Engineer: The target is a putative zinc-dependent protease from Aeromonas veronii with a DUF2268 domain, and the binder is a 67-residue minibinder.

The target sequence, possibly just one domain: MIITELPAVLAHEVHHIVQKKNKVEAETLAETLIFEGLACYFEQRFNGGTLPSLFKESHHHDWQSLLAEMTPHLSSKQFNFLDFFYCRDNRPFPKYAGYWVGFNLVANYLAKNGLNEIEVMGLPAEAYFN

The starting binder: MVFEILKEFLRKQSEGIKFTEKQLSYLIKHLLEYSPNIEDIKEAIKEAFDIFEKNGKSSYLKKRFLQ

Folding the sequences together gives this model.
């Protein structure tokens, strides 16, 4: 299981390197959601559309409801990354919830506009929020 | 050609990780669309691989996301 996921995980990290070389900033929670969401989206496409195993827990949760709970924090640069993206013991959010929310924001936007994750490099994070 | 050179570089850099041809082609195609400079692409692959090696195979997801 884990060995077959290694190429996809590497693809995720390669996308982050590309984002950093494009000077994409991820300071606010909103920016960080999109930063990680783009990498997860690339990972899924790299792996033939297979949902990243990272979402094993969080895909059971409505991402829009999770986003609503995160919304008061979206402009904060002082959020605790681990509370939103690791979620130890499924608290305060389901495990890896931030990745799941970010992934869906990105997937939703790209599908609506017929774009891929490279074509939107440099698009401000707020564009992904309805 | 550049495409095949990058595929072979990626295979060597990721020793032991089995990519499908579709996976290799997809990754290289998108990197080439982003940057035409082959050395920039090699550097990006090396940097990603260094992060991957540092975090170990069995706990990679946890460690990567805790950084």
């Amino acid at each position: 299981m884990i060995i077959t996921e290694l190429p996809a995980v590497l693809a995720h990290e390669v996308h982050h390197i590309v984002q950093k070389k494009n000077k994409v900033e991820a300071e606010t929670l909103a920016e960080t959601l999109i930063f990680e969401g783009l990498a997860c989206y690339f990972e899924q496409r790299f792996n033939g559309g297979t949902l990243p195993s990272l979402f094993k827990e969080s895909h059971h949760h409505d991402w829009q409801s999770l986003l609503a709970e995160m919304t008061p924090h979206l402009s904060s640069k002082q959020f605790n990354f681990l509370d939103f993206f690791y979620c130890r013991d499924n608290r305060p959010f389901p495990k890896y919830a931030g990745y799941w929310v970010g992934f869906n924001l990105v997937a939703n936007y790209l599908a609506k506009n017929g774009l891929n994750e490279i074509e939107v490099m440099g698009l401000p994070a707020e564009a992904y929020f309805n | 050609m550049v495409f095949e050179i990058l595929k072979e570089f990626l295979r060597k850099q990721s020793e032991g990780i089995k990519f499908t041809e579709k996976q290799l082609s997809y990754l290289i195609k998108h990197l080439l669309e982003y940057s035409p400079n082959i050395e920039d692409i090699k550097e990006a692959i090396k940097e990603a691989f260094d992060i991957f090696e540092k975090n170990g195979k069995s706990s990679y997801l946890k460690k990567r996301f805790l950084q």

What is the site like?

Analyst: It is mostly helical, mixing nonpolar and aromatic target residues such as Leu6, Leu10, Phe42 and Phe46 with charged ones such as Glu13 and Lys21. The starting binder, our first parent, has no reliable predicted pose. All structures and binding effects here are computed, and none is measured.

Engineer: What does L27V/K57D/L61I do?

Analyst: It is predicted to be deleterious. It shortens the binder's Leu27 in helix 2, reverses a loop charge and reshapes Leu61 in helix 4. Neither parent nor mutant docks convincingly, so contacts cannot say why.

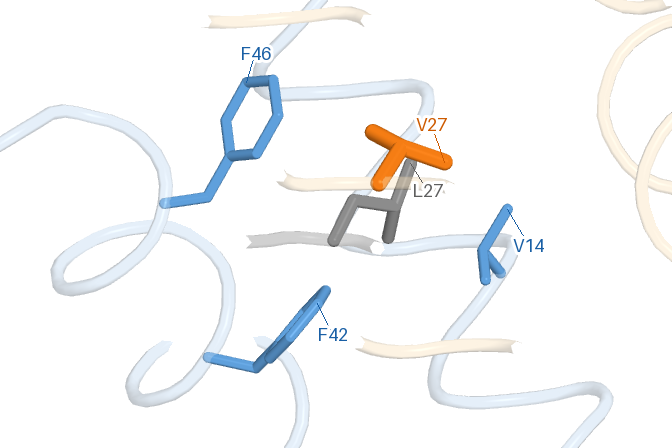
L27V near target Val14, Phe42 and Phe46, with the old side chain gray, the new one orange and target residues blue. The close-ups each come from a single predicted structure, whose polar contacts are dashed; the text follows the consensus of the predictions, so the two can differ.

Engineer: And I17M/F19Y?

Analyst: Predicted affinity falls. Helix 1 gets a more flexible side chain and the following loop gains a hydroxyl, but there is still no trustworthy pose to interpret.

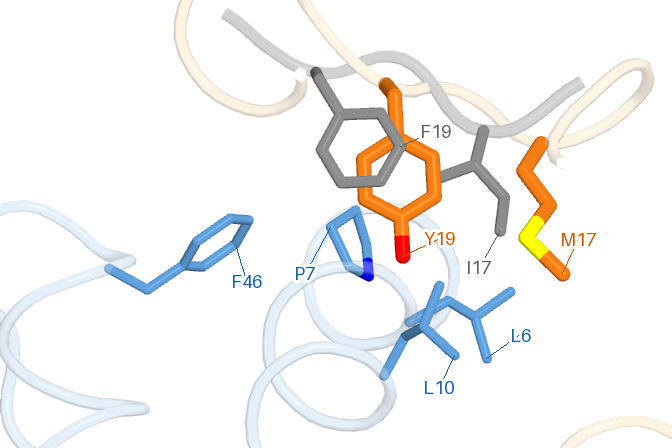
F19Y and I17M with target Leu6, Pro7, Leu10 and Phe46.

Engineer: How does I51N/K62F/F65K fare?

Analyst: It is predicted to be neutral. A pose does emerge, with the binder's Asn51 in helix 3 grazing target Glu13 and Ile17, and its Phe62 in helix 4 brushing target Tyr86. Lys65, in the tail, finds no lasting partner. Such light contacts seem to add little, and the parent stays.

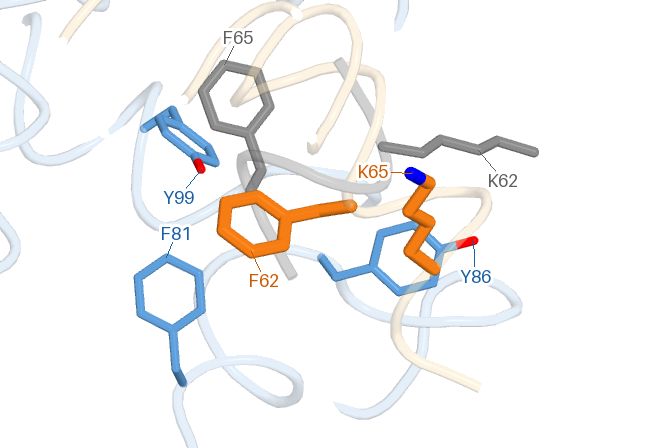
F65K and K62F near target Phe81, Tyr86 and Tyr99, with the old binder superposed on the new pose.

Engineer: What about F52M?

Analyst: Predicted affinity is essentially unchanged. The binder's Met52, in helix 3, rests against target Val9 and Leu10. That is a reasonable nonpolar match, but the edit is not kept.

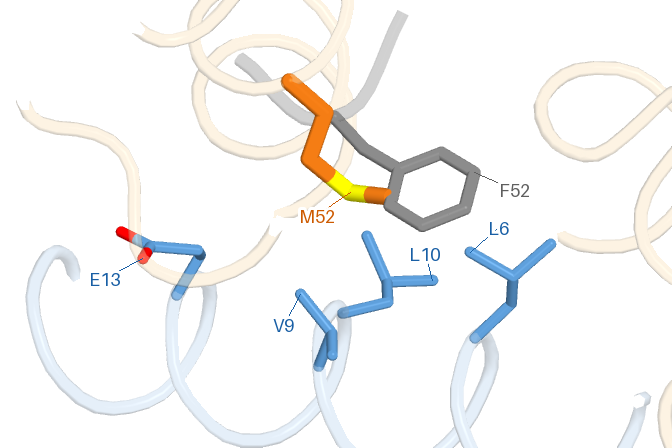
F52M beside target Leu6, Val9, Leu10 and Glu13.

Engineer: What happens with Y60F/R64N?

Analyst: By the model, this mutant is about as likely to bind as the parent. Helix 4 loses a hydroxyl and a positive charge, and the binder's placement remains uncertain.

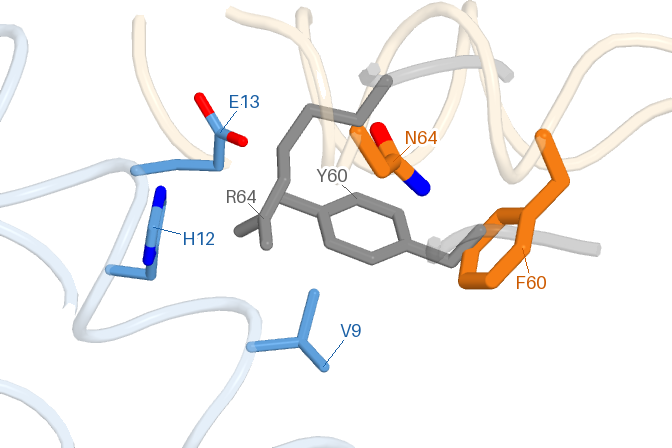
R64N and Y60F with target Val9, His12 and Glu13.

Engineer: And F52L?

Analyst: That is neutral in the predictions. Leucine keeps this helix 3 position nonpolar without the ring, and gives no dependable pose.

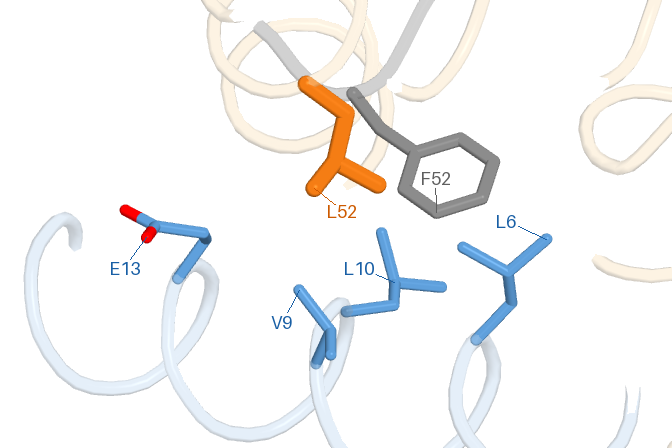
F52L alongside target Leu6, Val9, Leu10 and Glu13.

Engineer: What comes of K18D/F19H?

Analyst: A predicted loss. The loop after helix 1 undergoes a charge reversal and takes a more polar ring. With neither design docked reliably, the cause is unclear.

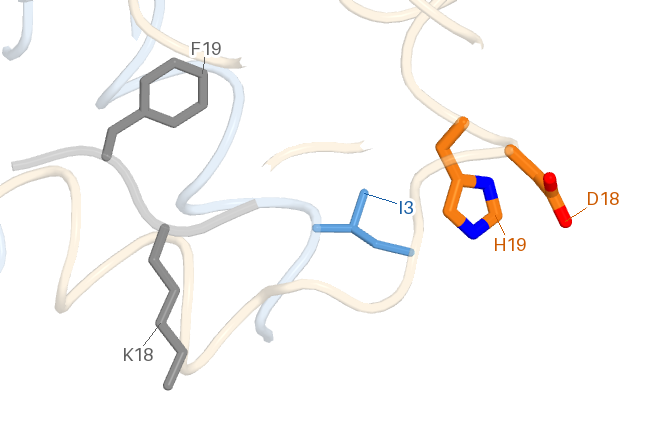
F19H and K18D near target Ile3, with the old binder overlaid on the new pose.

Engineer: How about Q23D/Y34K/L66N?

Analyst: The mutant is less likely to bind, by the model. Helix 2 gains an acid and trades a ring for lysine, while the tail loses a leucine. Again, no settled interface explains the result.

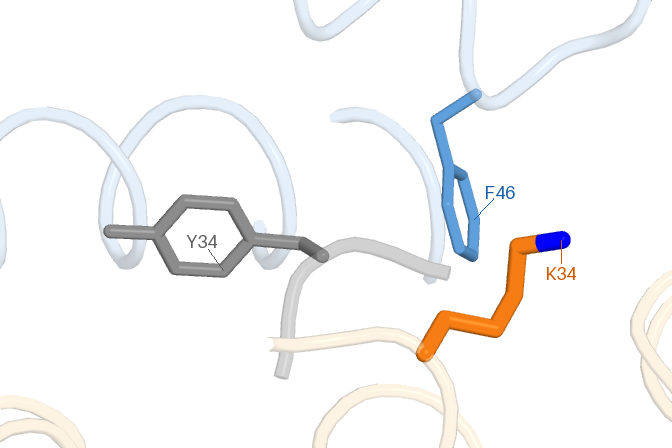
Y34K and target Phe46, with the old binder superposed on the new pose.

Engineer: What does Y26F do?

Analyst: Predicted affinity rises, and this becomes the parent. The binder now adopts a credible pose, with its Phe26 in helix 2 lying against target Phe42, Arg45 and Phe46. Only a hydroxyl has gone, so I infer that this largely aromatic patch prefers a plain ring. Burying a hydroxyl without a hydrogen-bond partner is generally costly.

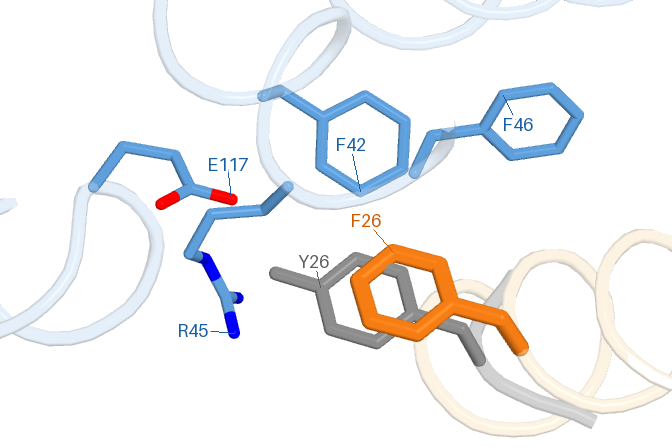
Y26F with target Phe42, Arg45, Phe46 and Glu117.

Engineer: And Q23E?

Analyst: It brings a large predicted loss. In the parent, the binder's Gln23 in helix 2 leans on target Phe46 and hydrogen-bonds to Asn47, whereas the mutant has no reliable pose. Glutamate has nearly the same shape, but it lacks the amide's hydrogen-bond donor and puts a charge beside an aromatic ring. Either could account for the drop.

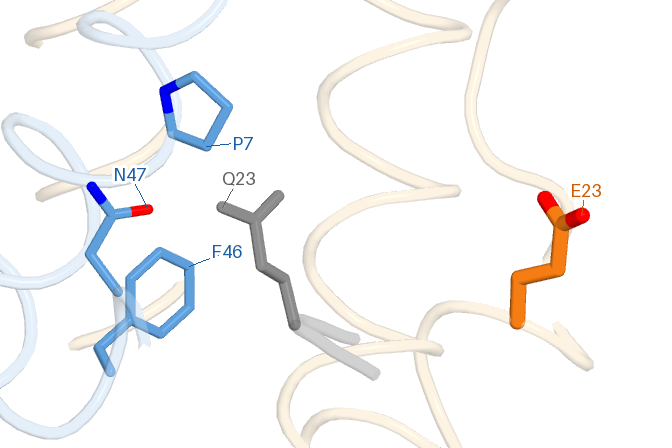
Q23E near target Pro7, Phe46 and Asn47, with the mutant overlaid on the parent's pose.

Engineer: What about Q23S/E43A/F65W?

Analyst: It is predicted to be deleterious. In the parent, the binder's Gln23 meets target Phe46 and Asn47, its Glu43 in helix 3 skims target Lys21, and its Phe65 sits on target Ile2 and Glu5. The mutant's pose is uncertain. Serine may be too short to stand in for glutamine, though the other edits could contribute.

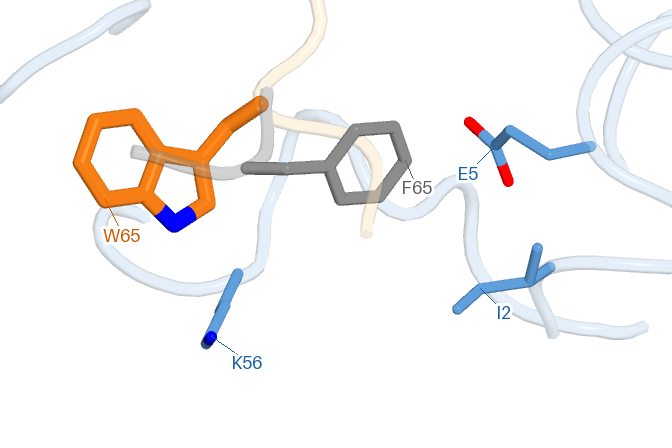
F65W with target Ile2, Glu5 and Lys56.

Engineer: How does L61D/K62R fare?

Analyst: It gives a predicted gain and is carried forward. Both edits lie in helix 4, and the pose shifts. The binder's Leu61 lies against target Ile2 in the parent, while Asp61 lightly touches target Tyr86 and Tyr96. Its Lys62 has no regular partner, but Arg62 rests on target Tyr99. Tyrosines can hydrogen-bond to acids and stack with arginine, so both residues may suit this surface, but their effects cannot be separated.

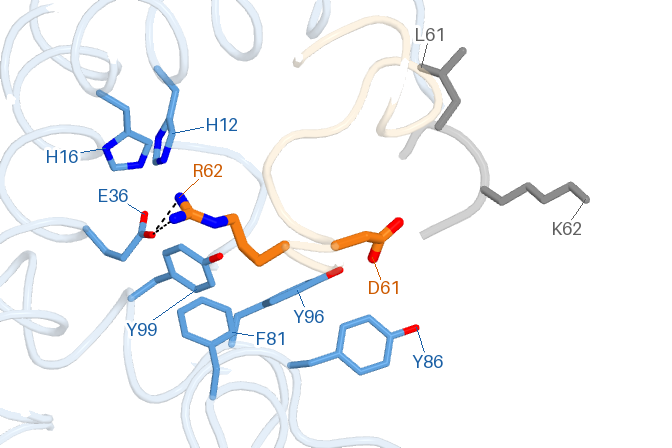
K62R and L61D near target Tyr86, Tyr96 and Tyr99, with the old binder superposed on the new pose.

Engineer: What happens with H30K?

Analyst: Predicted affinity falls. The binder's His30, in helix 2, nestles against target Phe42 and Ile118, and with lysine the docking becomes unreliable. A compact ring probably fits between those nonpolar residues better than a long charged chain.

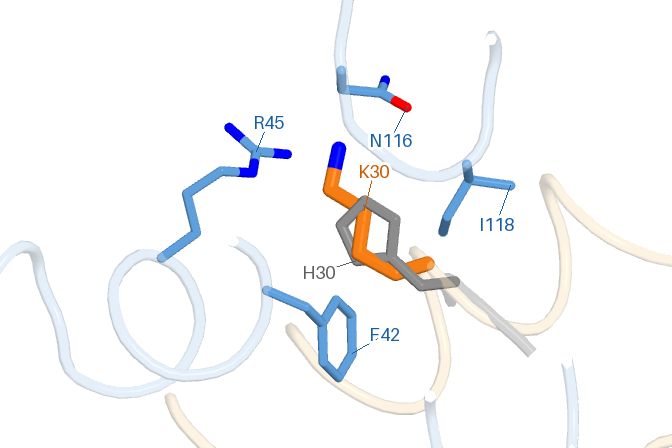
H30K beside target Phe42, Arg45, Asn116 and Ile118.

Engineer: And A44V/F52M/N55H?

Analyst: This mutant is more likely to bind, by the model, and becomes the parent. All the edits are in helix 3. Where the binder's Ala44 hardly reaches target Ile17 and Lys21, Val44 presses against them. Its Met52 covers target Leu6, Val9 and Leu10 just as Phe52 does, and its His55 gives up Asn55's faint contact with target Glu13. Valine filling a gap is a plausible explanation, especially as F52M alone is neutral in the starting binder, but no mutant isolates it.

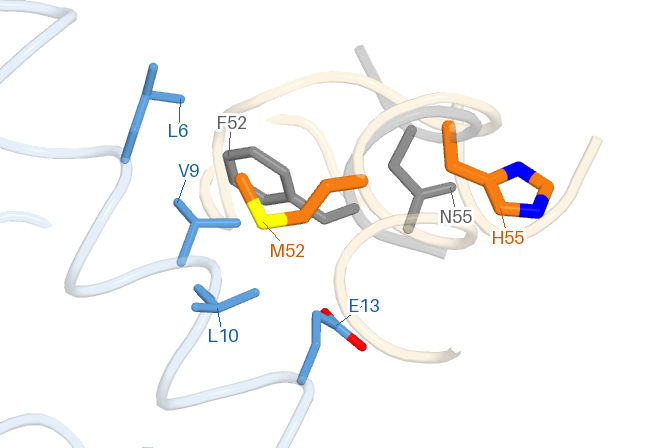
F52M and N55H with target Leu6, Val9, Leu10 and Glu13.

Engineer: What does M52Y/R62Q do?

Analyst: The model predicts a loss. The binder's Tyr52 keeps target Leu6 but loses Val9 and Leu10. Its Gln62 swaps Arg62's now marginal contact with target Tyr99 for a backbone hydrogen bond with Tyr96, and its Lys57 leaves target Leu6. Since phenylalanine fits at 52, tyrosine's hydroxyl may be unwelcome on this nonpolar patch, although the edit at 62 could also matter.

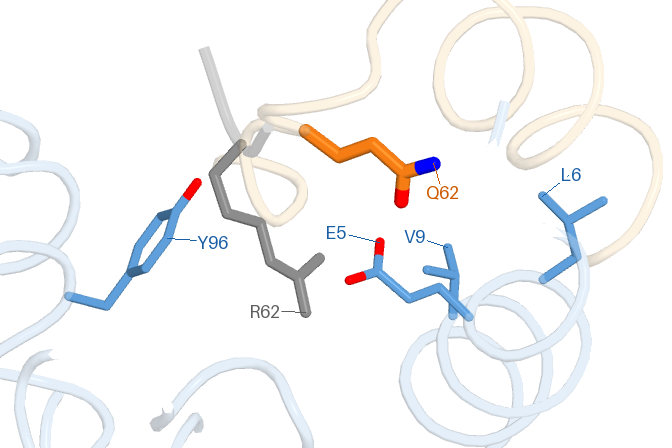
R62Q near target Glu5, Leu6, Val9 and Tyr96, with the old binder overlaid on the new pose.

Engineer: How about H30M/E47F/K63T?

Analyst: Predicted affinity falls sharply. The binder's Met30 retains His30's contacts with target Phe42 and Ile118 and adds Val18, while its Phe47 in helix 3 lies on target Ile17 as Glu47 does. In helix 4, however, Thr63 loses Lys63's contact with target Tyr86. The pose also moves, and the binder's Lys57 comes off target Leu6. The contacts do not single out a cause, but extra nonpolar side chains clearly guarantee nothing.

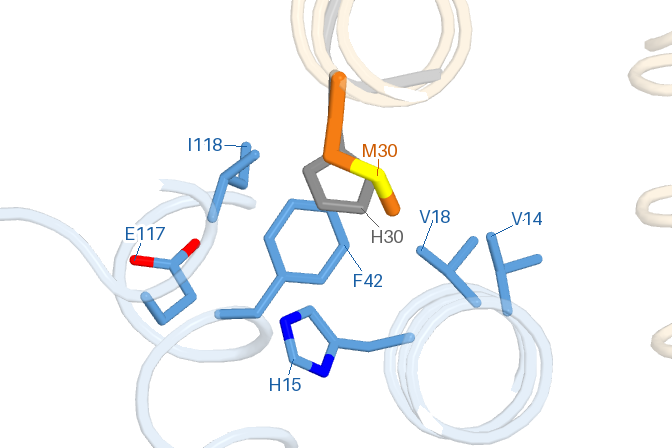
H30M with target Val14, Val18, Phe42 and Ile118.

Engineer: And K57Y?

Analyst: It is predicted to be neutral, so the parent stands. In the binder's loop before helix 4, both lysine and tyrosine lie against target Leu6. Lysine's hydrocarbon stem apparently serves as well as a ring.

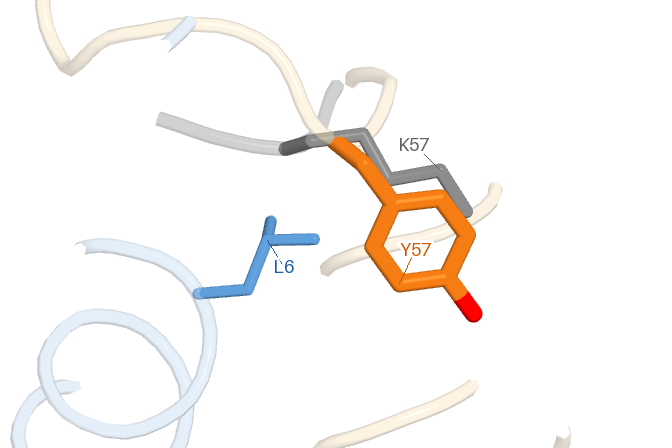
K57Y next to target Leu6.

Engineer: What comes of S14Y/K18G/I51K?

Analyst: It is predicted to be beneficial, and is kept. The binder's Ile51 touches target Glu13 and Ile17, whereas Lys51 gives up Ile17 but lies along Glu13 and forms a salt bridge with it. Position 14 in helix 1 stays off the target, and loop position 18 only grazes target Pro7 either way. Elsewhere, the binder's Ile17, Asp61 and Lys63 gain packing with target Leu10, Tyr96 and Val9 respectively, while its Phe49 leaves Leu10. The charge pairing is an attractive explanation, but glycine might also let the loop settle differently.

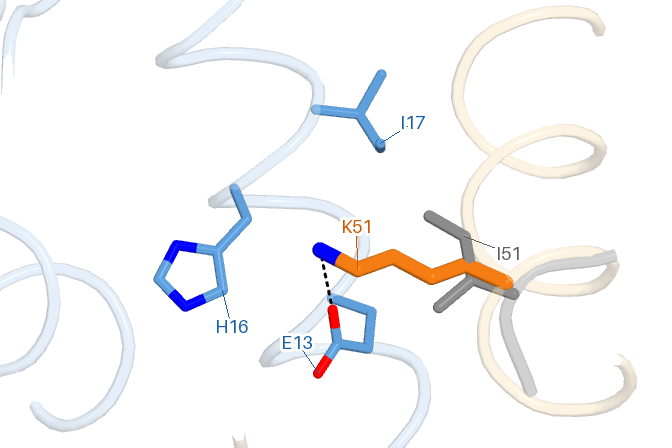
I51K beside target Glu13, His16 and Ile17.

Engineer: Which design comes out best overall?

Analyst: That one, carrying S14Y/K18G/Y26F/A44V/I51K/F52M/N55H/L61D/K62R. Its modelled interface is confident, and its predicted binding is far better than the starting binder's.

Its sequence is: MVFEILKEFLRKQYEGIGFTEKQLSFLIKHLLEYSPNIEDIKEVIKEAFDKMEKHGKSSYDRKRFLQ

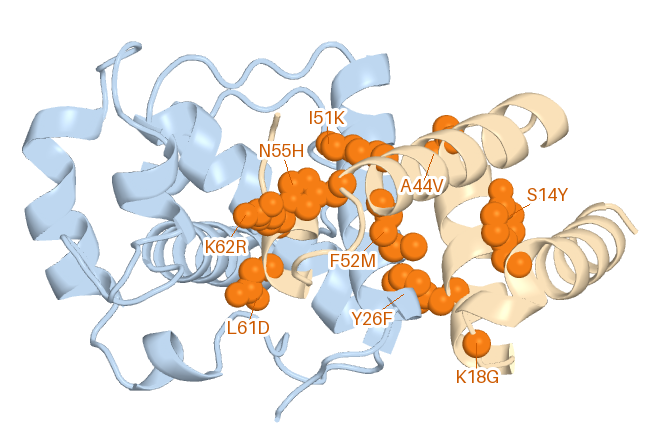
The final complex, with the target pale blue, the binder pale orange and side chains that differ from the start as orange spheres.

Engineer: So what does this target want from a binder?

Analyst: The predictions favor a nonpolar core with matched polar partners around it. On the target's Phe42 and Phe46, they favor a plain aromatic ring at binder position 26, alongside Leu27. They also favor a neutral amide at 23, bonding to target Asn47, and histidine at 30, which bonds to target Arg45 in the final model. Those preferences at 23, 26 and 30 rest on single edits, so they are the best supported.

The rest is inferred from combined edits and the final pose. The binder's Ile17, Phe19 and Met52 cover the nonpolar strip formed by target Leu6, Pro7, Val9 and Leu10, while its Leu31, Tyr34 and Val44 cover target Val14, Val18 and Ile17 respectively. Opposite charges pair up, with binder Lys51 at target Glu13, and binder Glu43 and Glu47 at target Lys21. The binder's Asp61 adds a hydrogen bond to target Tyr96.

The predictions argue against an acid at binder position 23, lysine at 30 and tyrosine at 26. More tentatively, they disfavor tyrosine at 52 and replacing charged interface residues just to add nonpolar bulk.